The target was PTS sugar transporter subunit IIB from Aerococcus christensenii.

Target sequence: MIHIILACAAGMSTSMLVTQMQKAAKTQEEEVSIRAISTSEIDHVVATEKVDLILLGPQVKYQEKTIKERVQSQGVPVAVIAMSDYGRMDGKAVLKAALQMIKG

Starting antibody Fv, numbered sequentially along each chain: VH: EVQLVESGGGLVQPGGSLRLSCAASGFTLSDYHMVWVRQAPGKGLEWVAFINKYGRSKYYADTMKGRFTISRDNSKNTLYLQMNSLRAEDTAVYYCTRIENVHNALDVWGQGTLVTVSS VL: DIQMTQSPSSLSASVGDRVTITCSASSSVTIVYWYQQKPGKSPKPWIYRDWSLESGVPSRFSGSGSGTDFTLTISSLQPEDFATYYCQHYGDTGLTFGQGTKVEIK

In silico complex, binder last:
């Protein structure tokens, strides 16, 4: 099971994006777990749970370098969701990009 | 068939309260984020409230904050809107609607229930 | 809060006319939804970006736009197209509808 974490400011748009990604995964029969957290929860989650990828919302792109450095020892990749995909709430496109990053 | 049916509307005095219900059939309510939207007579659509599919995250239009509470009982497949401190400007047809999970469209709407706030 | 302003508020046009409805956001948004509402009926999802949200949406309807300005276009108006059309956007903490554009057929 692949574990994807979206980290951004909590909000309605993020909840809807996660649900679209979950729907796309089910339709494509991908075994993925997708959920959202705040950026302040990243260190705890990475330390206590399996995480294959952290996706950052575009609003917190400025934290990308710091977050990468903080999770480097756990070997968890970090990427920023494309502004166009986030703004469109295109969960299928976000999932596709995430799986490409994890699988190769 | 997928359906939403609102009930609980009626005539109420200013300052009064009403509880609206929205019964879902043909689909599992717990799979969807839900929304209340209202429409005053002869006016446009106005968003009222949002609740996520888990019932934990709720958002309200500014004019409804502190007066209205959205809730859901997924075991009864029912959405609720508790309306308190009602004002004349709250007079409207109230719709429940769902956010579908492919494009986030408001795809299923009920027929609406009329709330009239008048002395 | 992002405000959505539709223009015009109402219009009358002849069958076969090209009709354009605009939706302007108070700040940049990436996506707008369009809904059709006929008198006495609940709204229906209509257009999302540049494609239809429902199988019954005629191909004469199209959406376009980016940033702050979005349009719904009816390439050849038909009598069954009289309705009120609403644009809608999702923000981080709420939804916003435009005030609506009523389309009447002469």
């Amino acid at each position: 099971m692949i574990h994807i974490i979206l980290a951004c400011a909590a909000g309605m748009s993020t909840s809807m994006l996660v649900t679209q990604m979950q729907k796309a995964a089910k339709t494509q029969e991908e075994e993925v777990s997708i959920r959202a957290i705040s950026t302040s929860e990243i260190d705890h989650v990475v330390a206590t749970e399996k995480v294959d990828l952290i996706l950052l919302g575009p609003q917190v792109k400025y934290q990308e370098k710091t977050i990468k450095e903080r999770v480097q020892s756990q070997g968890v990749p970090v990427a920023v969701i494309a502004m166009s995909d986030y703004g469109r709430m295109d969960g299928k496109a976000v999932l596709k990009a995430a799986l490409q990053m994890i699988k190769g | 068939e997928v359906q939403l049916v609102e009930s609980g509307g009626g005539l109420v005095q200013p300052g009064g309260s009403l509880r609206l219900s929205c019964a879902a059939s043909g689909f599992t309510l717990s799979d969807y984020h839900m929304v209340w939207v209202r429409q005053a007579p002869g006016k446009g659509l106005e968003w009222v409230a949002f609740i996520n599919k888990y019932g934990r995250s709720k958002y309200y239009a500014d004019t409804m904050k502190g007066r209205f509470t959205i809730s859901r009982d997924n075991s009864k497949n029912t959405l609720y809107l508790q309306m308190n401190s009602l004002r004349a400007e709250d007079t409207a047809v109230y719709y429940c609607t769902r956010i579908e999970n492919v494009h986030n469209a408001l795809d299923v709407w009920g027929q609406g229930t009329l709330v009239t706030v008048s002395s | 809060d992002i405000q959505m302003t539709q223009s015009p508020s109402s219009l009358s046009a002849s069958v076969g006319d090209r009709v354009t409805i605009t939706c302007s956001a108070s700040s940049s948004v990436t996506i707008v939804y369009w809904y059709q509402q006929k008198p006495g009926k609940s709204p229906k999802p209509w257009i999302y970006r540049d494609w239809s949200l429902e199988s019954g949406v005629p191909s004469r309807f199209s959406g376009s736009g980016s940033g702050t300005d979005f349009t719904l276009t009816i390439s050849s108006l038909q009598p069954e197209d009289f309705a009120t059309y609403y644009c809608q956007h999702y923000g981080d903490t709420g939804l916003t509808f435009g005030q609506g554009t009523k389309v009447e057929i002469k």

Every structure and binding effect described here came from computation rather than measurement.

The first mutant, heavy Asn104Glu, was predicted to bind far worse than the starting design, which served as the baseline. In CDR-H3, heavy Asn104 had rested against target Met16 and Gln20. The mutant could not be placed reliably, but a charge beside a methionine was plausibly costly, since burying a carboxylate strips away its water.

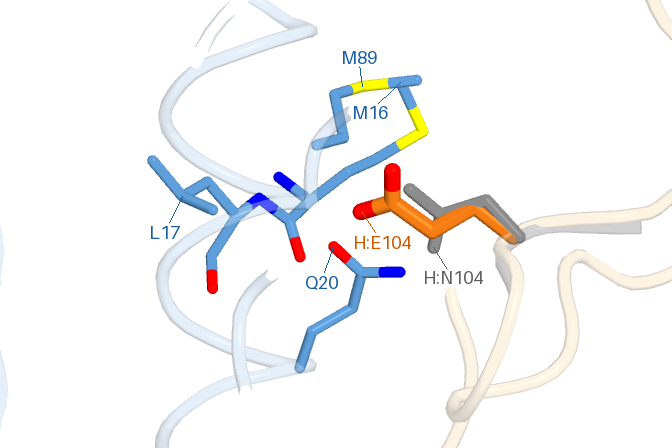
Heavy Asn104Glu is overlaid on the baseline pose near target Met16, Gln20 and Met89, with the old side chain gray, the new one orange and target residues blue. The close-ups each come from a single predicted structure, whose polar contacts are dashed; the discussion ignores those that don't recur across predictions.

Heavy Phe50Asn, in CDR-H2, was also predicted to be very harmful. The ring had packed against target Met12, and no dependable pose emerged without it. Aromatic rings pair well with methionine, and a small polar amide probably could not supply the same surface.

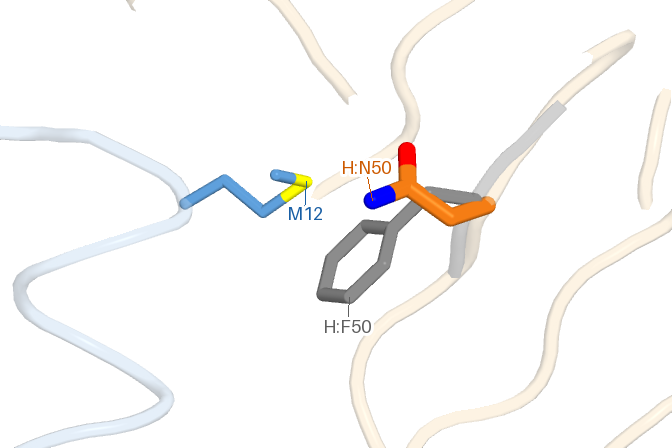
Heavy Phe50Asn is overlaid on the baseline pose beside target Met12.

Heavy His33Ile + light Tyr33Lys + light Gly94Asn was predicted to bind much worse. Heavy His33, in CDR-H1, had lain against target Ser15 and Met16 and hydrogen-bonded to Thr19, a bond isoleucine cannot make. Light Tyr33 and Gly94 had only grazed target Met89 and Met12, respectively. The new pose was uncertain, and no single edit could be blamed.

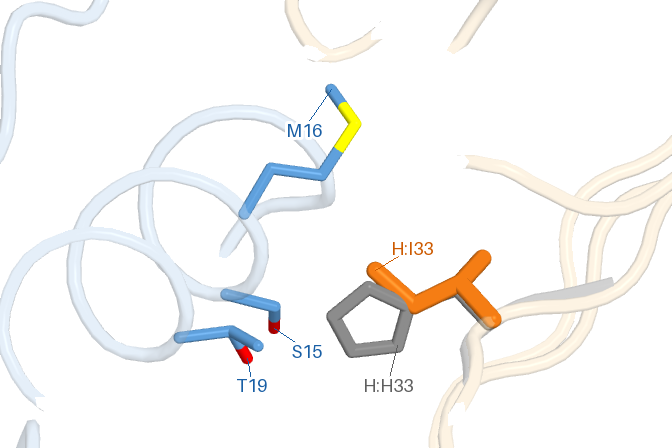
Heavy His33Ile is overlaid on the baseline pose near target Ser15, Met16 and Thr19.

Heavy Asn52Asp + light Ile31Leu left predicted binding about the same. In CDR-L1, light Leu31 kept the isoleucine's contact with target Arg88 and added Met89, while heavy Asp52 just brushed target Ser15. New hydrogen bonds ran from heavy Asn104 to target Gln20 and from light Arg49 to the target Arg88 backbone, yet brought no clear benefit.

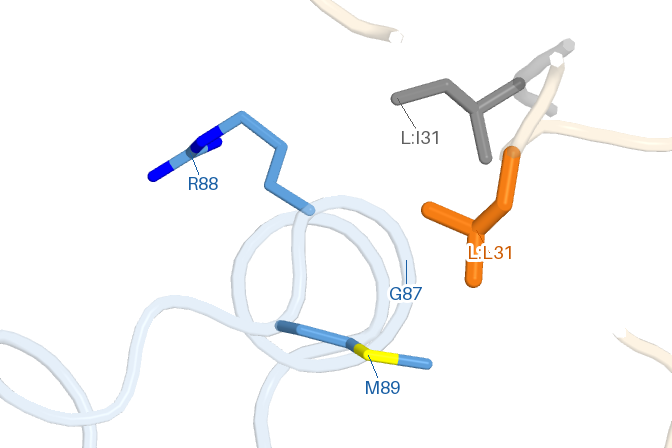
Light Ile31Leu is shown near target Arg88 and Met89, with the old binder overlaid on the new pose.

Light Asp92Glu, in CDR-L3, was predicted to be harmless. Both residues made the same backbone-to-backbone hydrogen bond with target Met12, which likely explains why side-chain length mattered little.

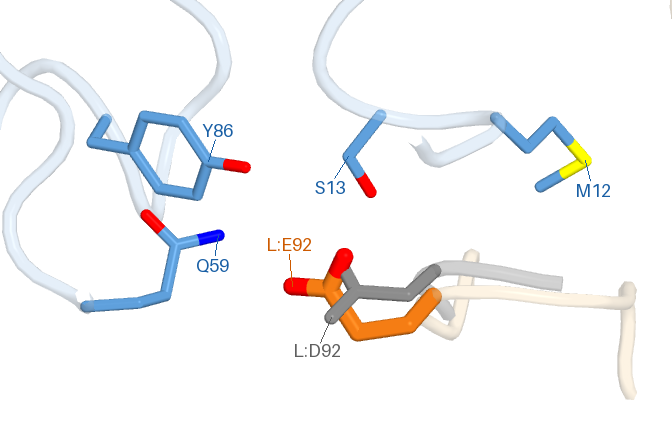
Light Asp92Glu is shown with target Met12, Ser13, Gln59 and Tyr86.

For heavy Phe50Leu + Tyr59Phe + Asn104Phe, predicted binding was far worse, and the pose was unresolved. Heavy Phe50 and Tyr59 had both packed on target Met12, with the tyrosine also covering Gly11. The mutant removed one ring and a hydroxyl there and put a bulky ring where heavy Asn104 had met target Met16 and Gln20. Any of these could have contributed.

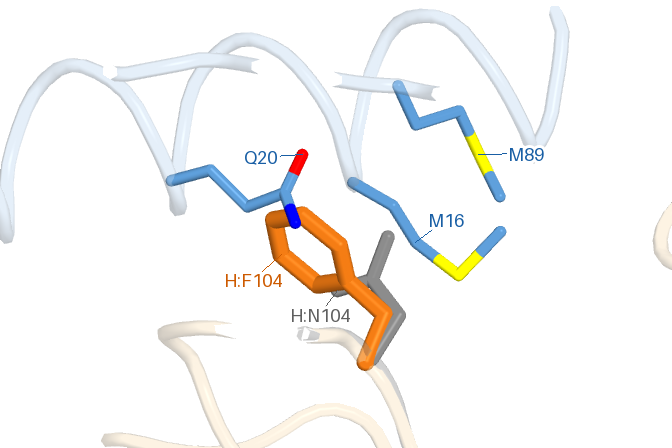
Heavy Asn104Phe is overlaid on the baseline pose among target Met16, Gln20 and Met89.

Light Gly91Ser was predicted to be severely harmful. This CDR-L3 glycine had hydrogen-bonded through its backbone to target Ser13, and the mutant had no trustworthy pose. Serine has the same backbone atoms, so the loop may have needed glycine's small size or its unusual backbone angles.

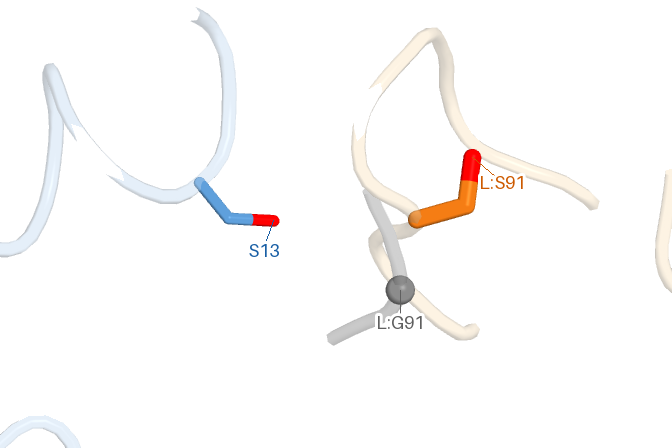
Light Gly91Ser is shown beside target Ser13.

Heavy Asn101Ala + light Tyr90Leu + light Gly91Asp was predicted to bind worse. In CDR-H3, heavy Asn101 had touched target Thr19 and Lys23, while light Tyr90, in CDR-L3, had packed against target Met12, Met16 and Met89. No reliable pose was found. Losing either the glycine or a ring spanning the methionines could have hurt, but the effects were inseparable.

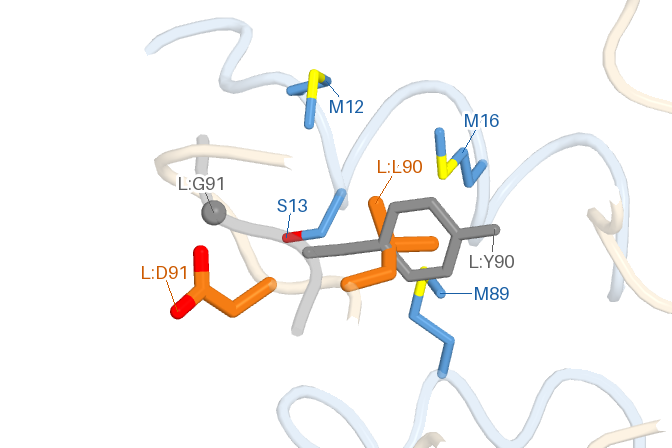
Light Tyr90Leu + Gly91Asp is shown with target Met12, Ser13, Met16 and Met89.

Light Gly94Ser was predicted to be neutral. Like the glycine, the serine only skimmed target Met12, which gained a contact with heavy Trp47 and lost one with light Tyr90. This more peripheral CDR-L3 position apparently had room for a small side chain.

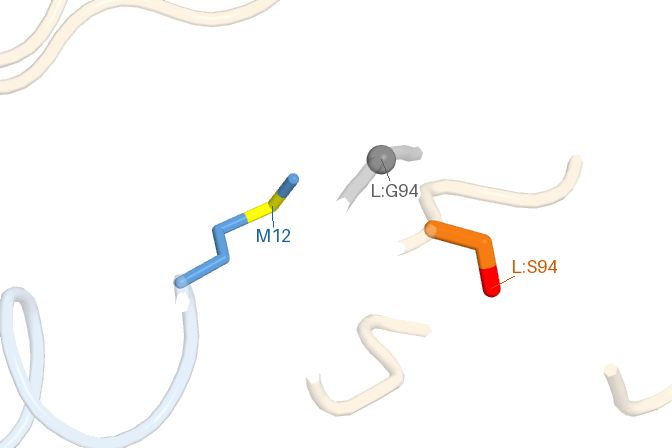
Light Gly94Ser is shown next to target Met12.

With light Asp92Phe, predicted binding was essentially unchanged. The ring spread over target Ala9, Ala10, Gly11 and Gln59. The backbone kept its bond to target Met12 and added one to Ser13, while light Gly91 lost its own Ser13 bond. The extra contacts did not translate into an improvement.

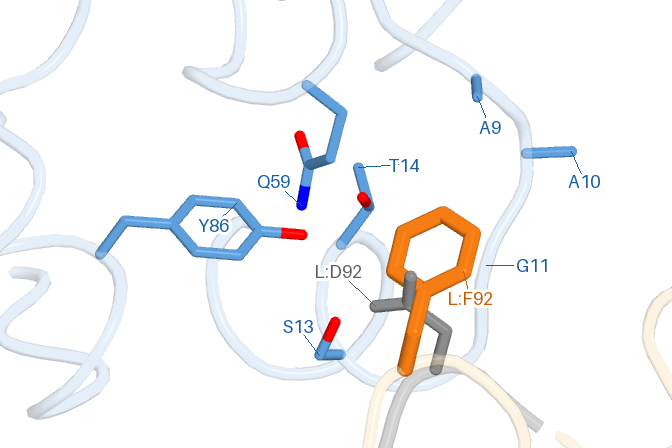
Light Asp92Phe is shown with target Ala9, Ala10, Gly11, Ser13 and Gln59.

Heavy Asn101Val + heavy Asn104Glu + light Tyr48Glu was predicted to bind far worse and could not be positioned with confidence. The edits altered the contact with target Thr19 and Lys23 and removed the light framework tyrosine that had hydrogen-bonded to the target Arg88 backbone. Heavy Asn104Glu had been very damaging alone, so the other edits could not be judged.

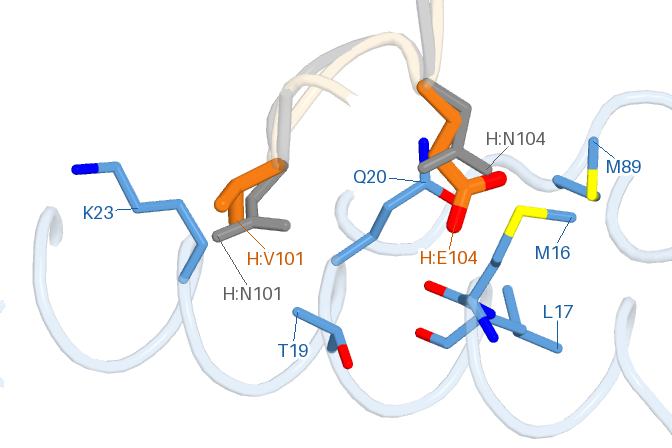
Heavy Asn104Glu + Asn101Val is overlaid on the baseline pose near target Met16, Thr19, Gln20 and Lys23.

Heavy Lys53Pro + Asn104Leu was predicted to bind better and became the baseline. Heavy Leu104 kept the contacts with target Met16 and Gln20 and reached Met89, while heavy Pro53, in CDR-H2, gave up the lysine's hydrogen bond to target Gln22. Heavy Phe50 gained target Met16, and heavy Tyr59 bonded to the target Gly11 backbone. Hydrogen bonds from heavy His33 to target Thr19 and from heavy Val102 to target Gln20 disappeared. A medium-sized nonpolar residue plausibly suited the methionines, although the proline may have helped by stiffening its loop.

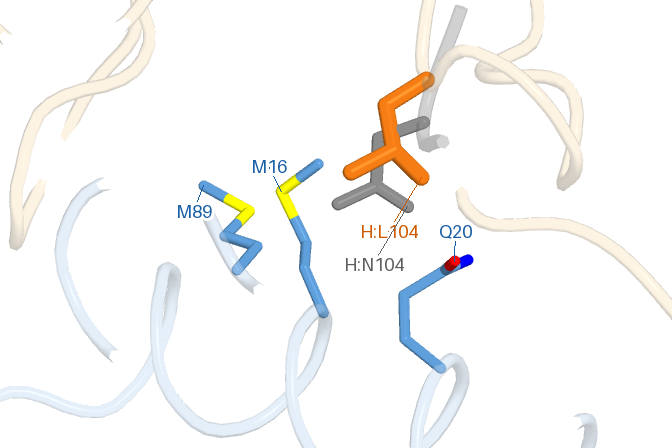
Heavy Asn104Leu is shown among target Met16, Gln20 and Met89.

Light Thr30Phe was predicted to be helpful and was carried into the baseline. The CDR-L1 threonine had touched target Gly87 and Arg88, and the phenylalanine extended this to Met83 and Ser84 on the same helix. Because glycine has no side chain, it probably left a flat patch for the ring to cover.

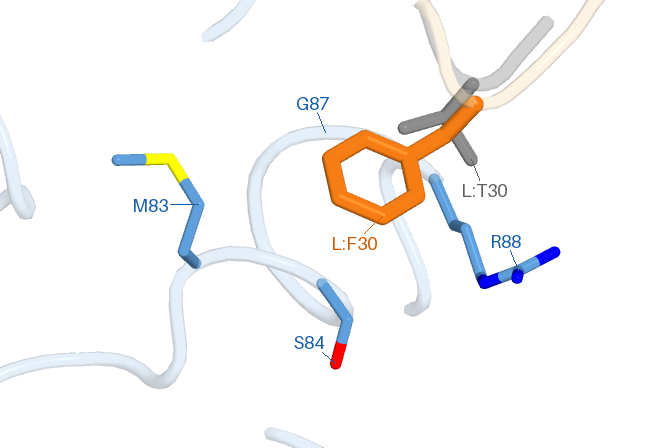
Light Thr30Phe is shown against target Met83, Ser84, Gly87 and Arg88.

Heavy Asn52Arg + light Tyr90Leu was predicted to bind much worse. Heavy Arg52 pressed more fully on target Ser15, but light Leu90 retained only target Met16, losing Met12 and Met89. New contacts from heavy Trp47, heavy Tyr59 and light Ile31 did not compensate. Losing the ring seemed the likelier cause, though the arginine was never tested alone.

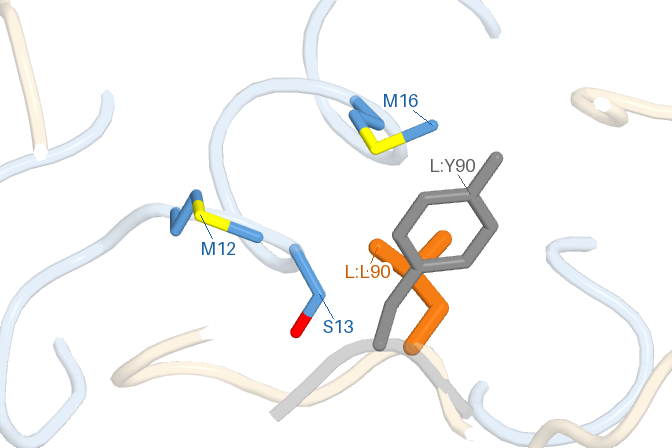
Light Tyr90Leu is shown near target Met12, Ser13 and Met16, with the old binder overlaid on the new pose.

Heavy Phe50Leu + Leu104Trp was predicted to be strongly harmful. Heavy Leu50 held target Met12 but lost Met16, and heavy Trp104 reached the same residues as the smaller leucine had. Heavy Ile99 also lost target Met16, and heavy His33 lost a hydrogen bond to target Ser15, despite gains at heavy Trp47 and light Asp92. The missing ring, crowding by tryptophan, or both may have loosened the packing around target Met16.

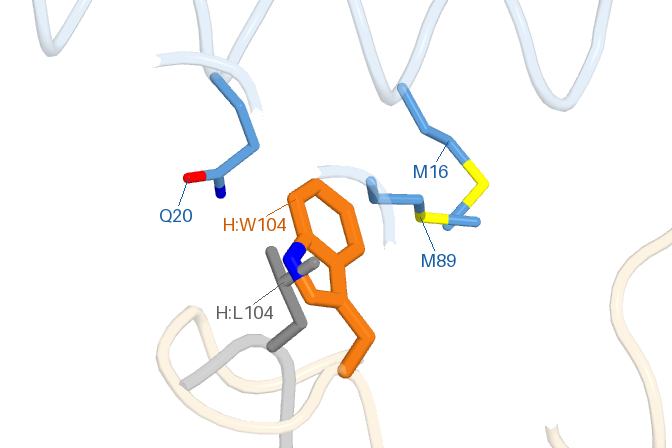
Heavy Leu104Trp is shown among target Met16, Gln20 and Met89.

Better binding was predicted for heavy Asn52Asp + heavy Asn101Asp + light Glu54His, which became the baseline. Heavy Asp101 preserved the asparagine's backbone hydrogen bonds to target Gln20 and Lys23 and added a salt bridge to that lysine. Heavy residue 52 still only grazed target Ser15, and light residue 54, in CDR-L2, made no lasting contact before or after. The charge pair was the most plausible explanation, but no mutant isolated it.

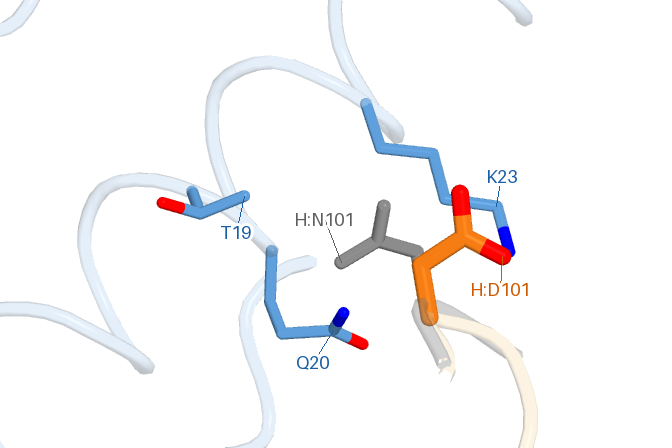
Heavy Asn101Asp is shown with target Thr19, Gln20 and Lys23.

Heavy His33Phe + light Thr93Asn made little difference to predicted binding and was not kept. Heavy Phe33 traded the hydrogen bond to target Ser15 for added packing on Thr19. In CDR-L3, light Asn93 made new hydrogen bonds to the backbone of target Gly11 and Met12, while neighbouring bonds switched partners. Gains and losses may simply have cancelled.

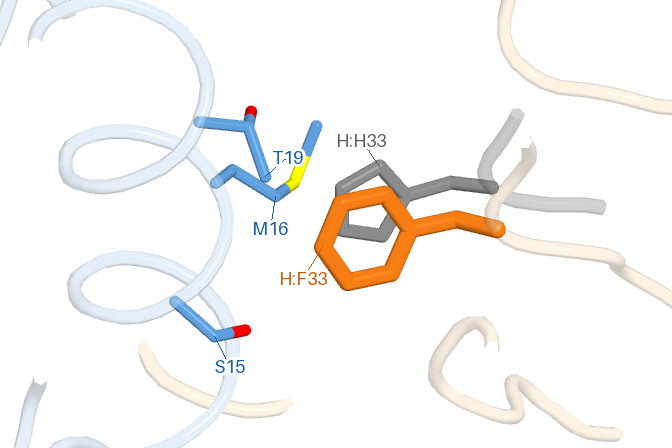
Heavy His33Phe is shown with target Ser15, Met16 and Thr19.

The best design combined heavy Asn52Asp + Lys53Pro + Asn101Asp + Asn104Leu with light Thr30Phe + Glu54His. It was predicted to bind far better than the starting design, with moderate confidence in the modelled interface.

Final sequence: VH: EVQLVESGGGLVQPGGSLRLSCAASGFTLSDYHMVWVRQAPGKGLEWVAFIDPYGRSKYYADTMKGRFTISRDNSKNTLYLQMNSLRAEDTAVYYCTRIEDVHLALDVWGQGTLVTVSS VL: DIQMTQSPSSLSASVGDRVTITCSASSSVFIVYWYQQKPGKSPKPWIYRDWSLHSGVPSRFSGSGSGTDFTLTISSLQPEDFATYYCQHYGDTGLTFGQGTKVEIK

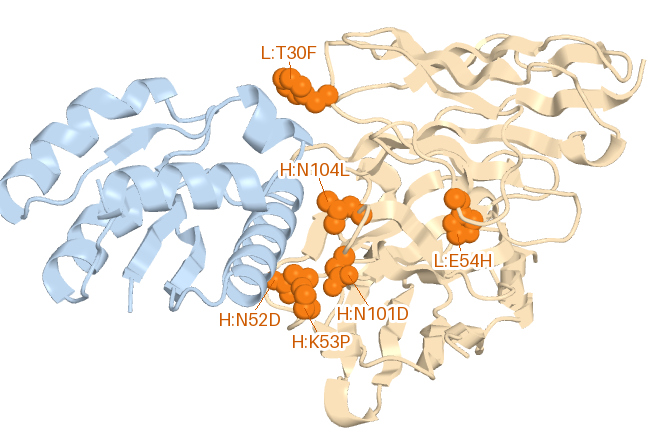
The final complex is shown with the target pale blue, the binder pale orange and side chains that differ from the start as orange spheres.

Overall, the predictions favored nonpolar cover for target Met12, Met16 and Met89, with aromatic rings at heavy 50 and light 90, supported by heavy Tyr59 and Ile99. At heavy 104, the favored design had leucine, which finally packed on target Gln20 and Met89. Around this core, the predictions favored phenylalanine at light 30 over the helix bearing target Gly87, and aspartate at heavy 101 facing target Lys23. Only the light 30 gain was traced to a single edit.

Light 91 appeared to need glycine beside target Ser13, whereas light 92 tolerated different side chains, light 94 accepted serine, and heavy 33 accepted either histidine or phenylalanine in the combinations tried. The predictions argued against replacing the core rings, adding a side chain at light 91, or placing glutamate at heavy 104. Large aromatics at heavy 104 were also suspect, though they were only tried alongside the loss of heavy Phe50.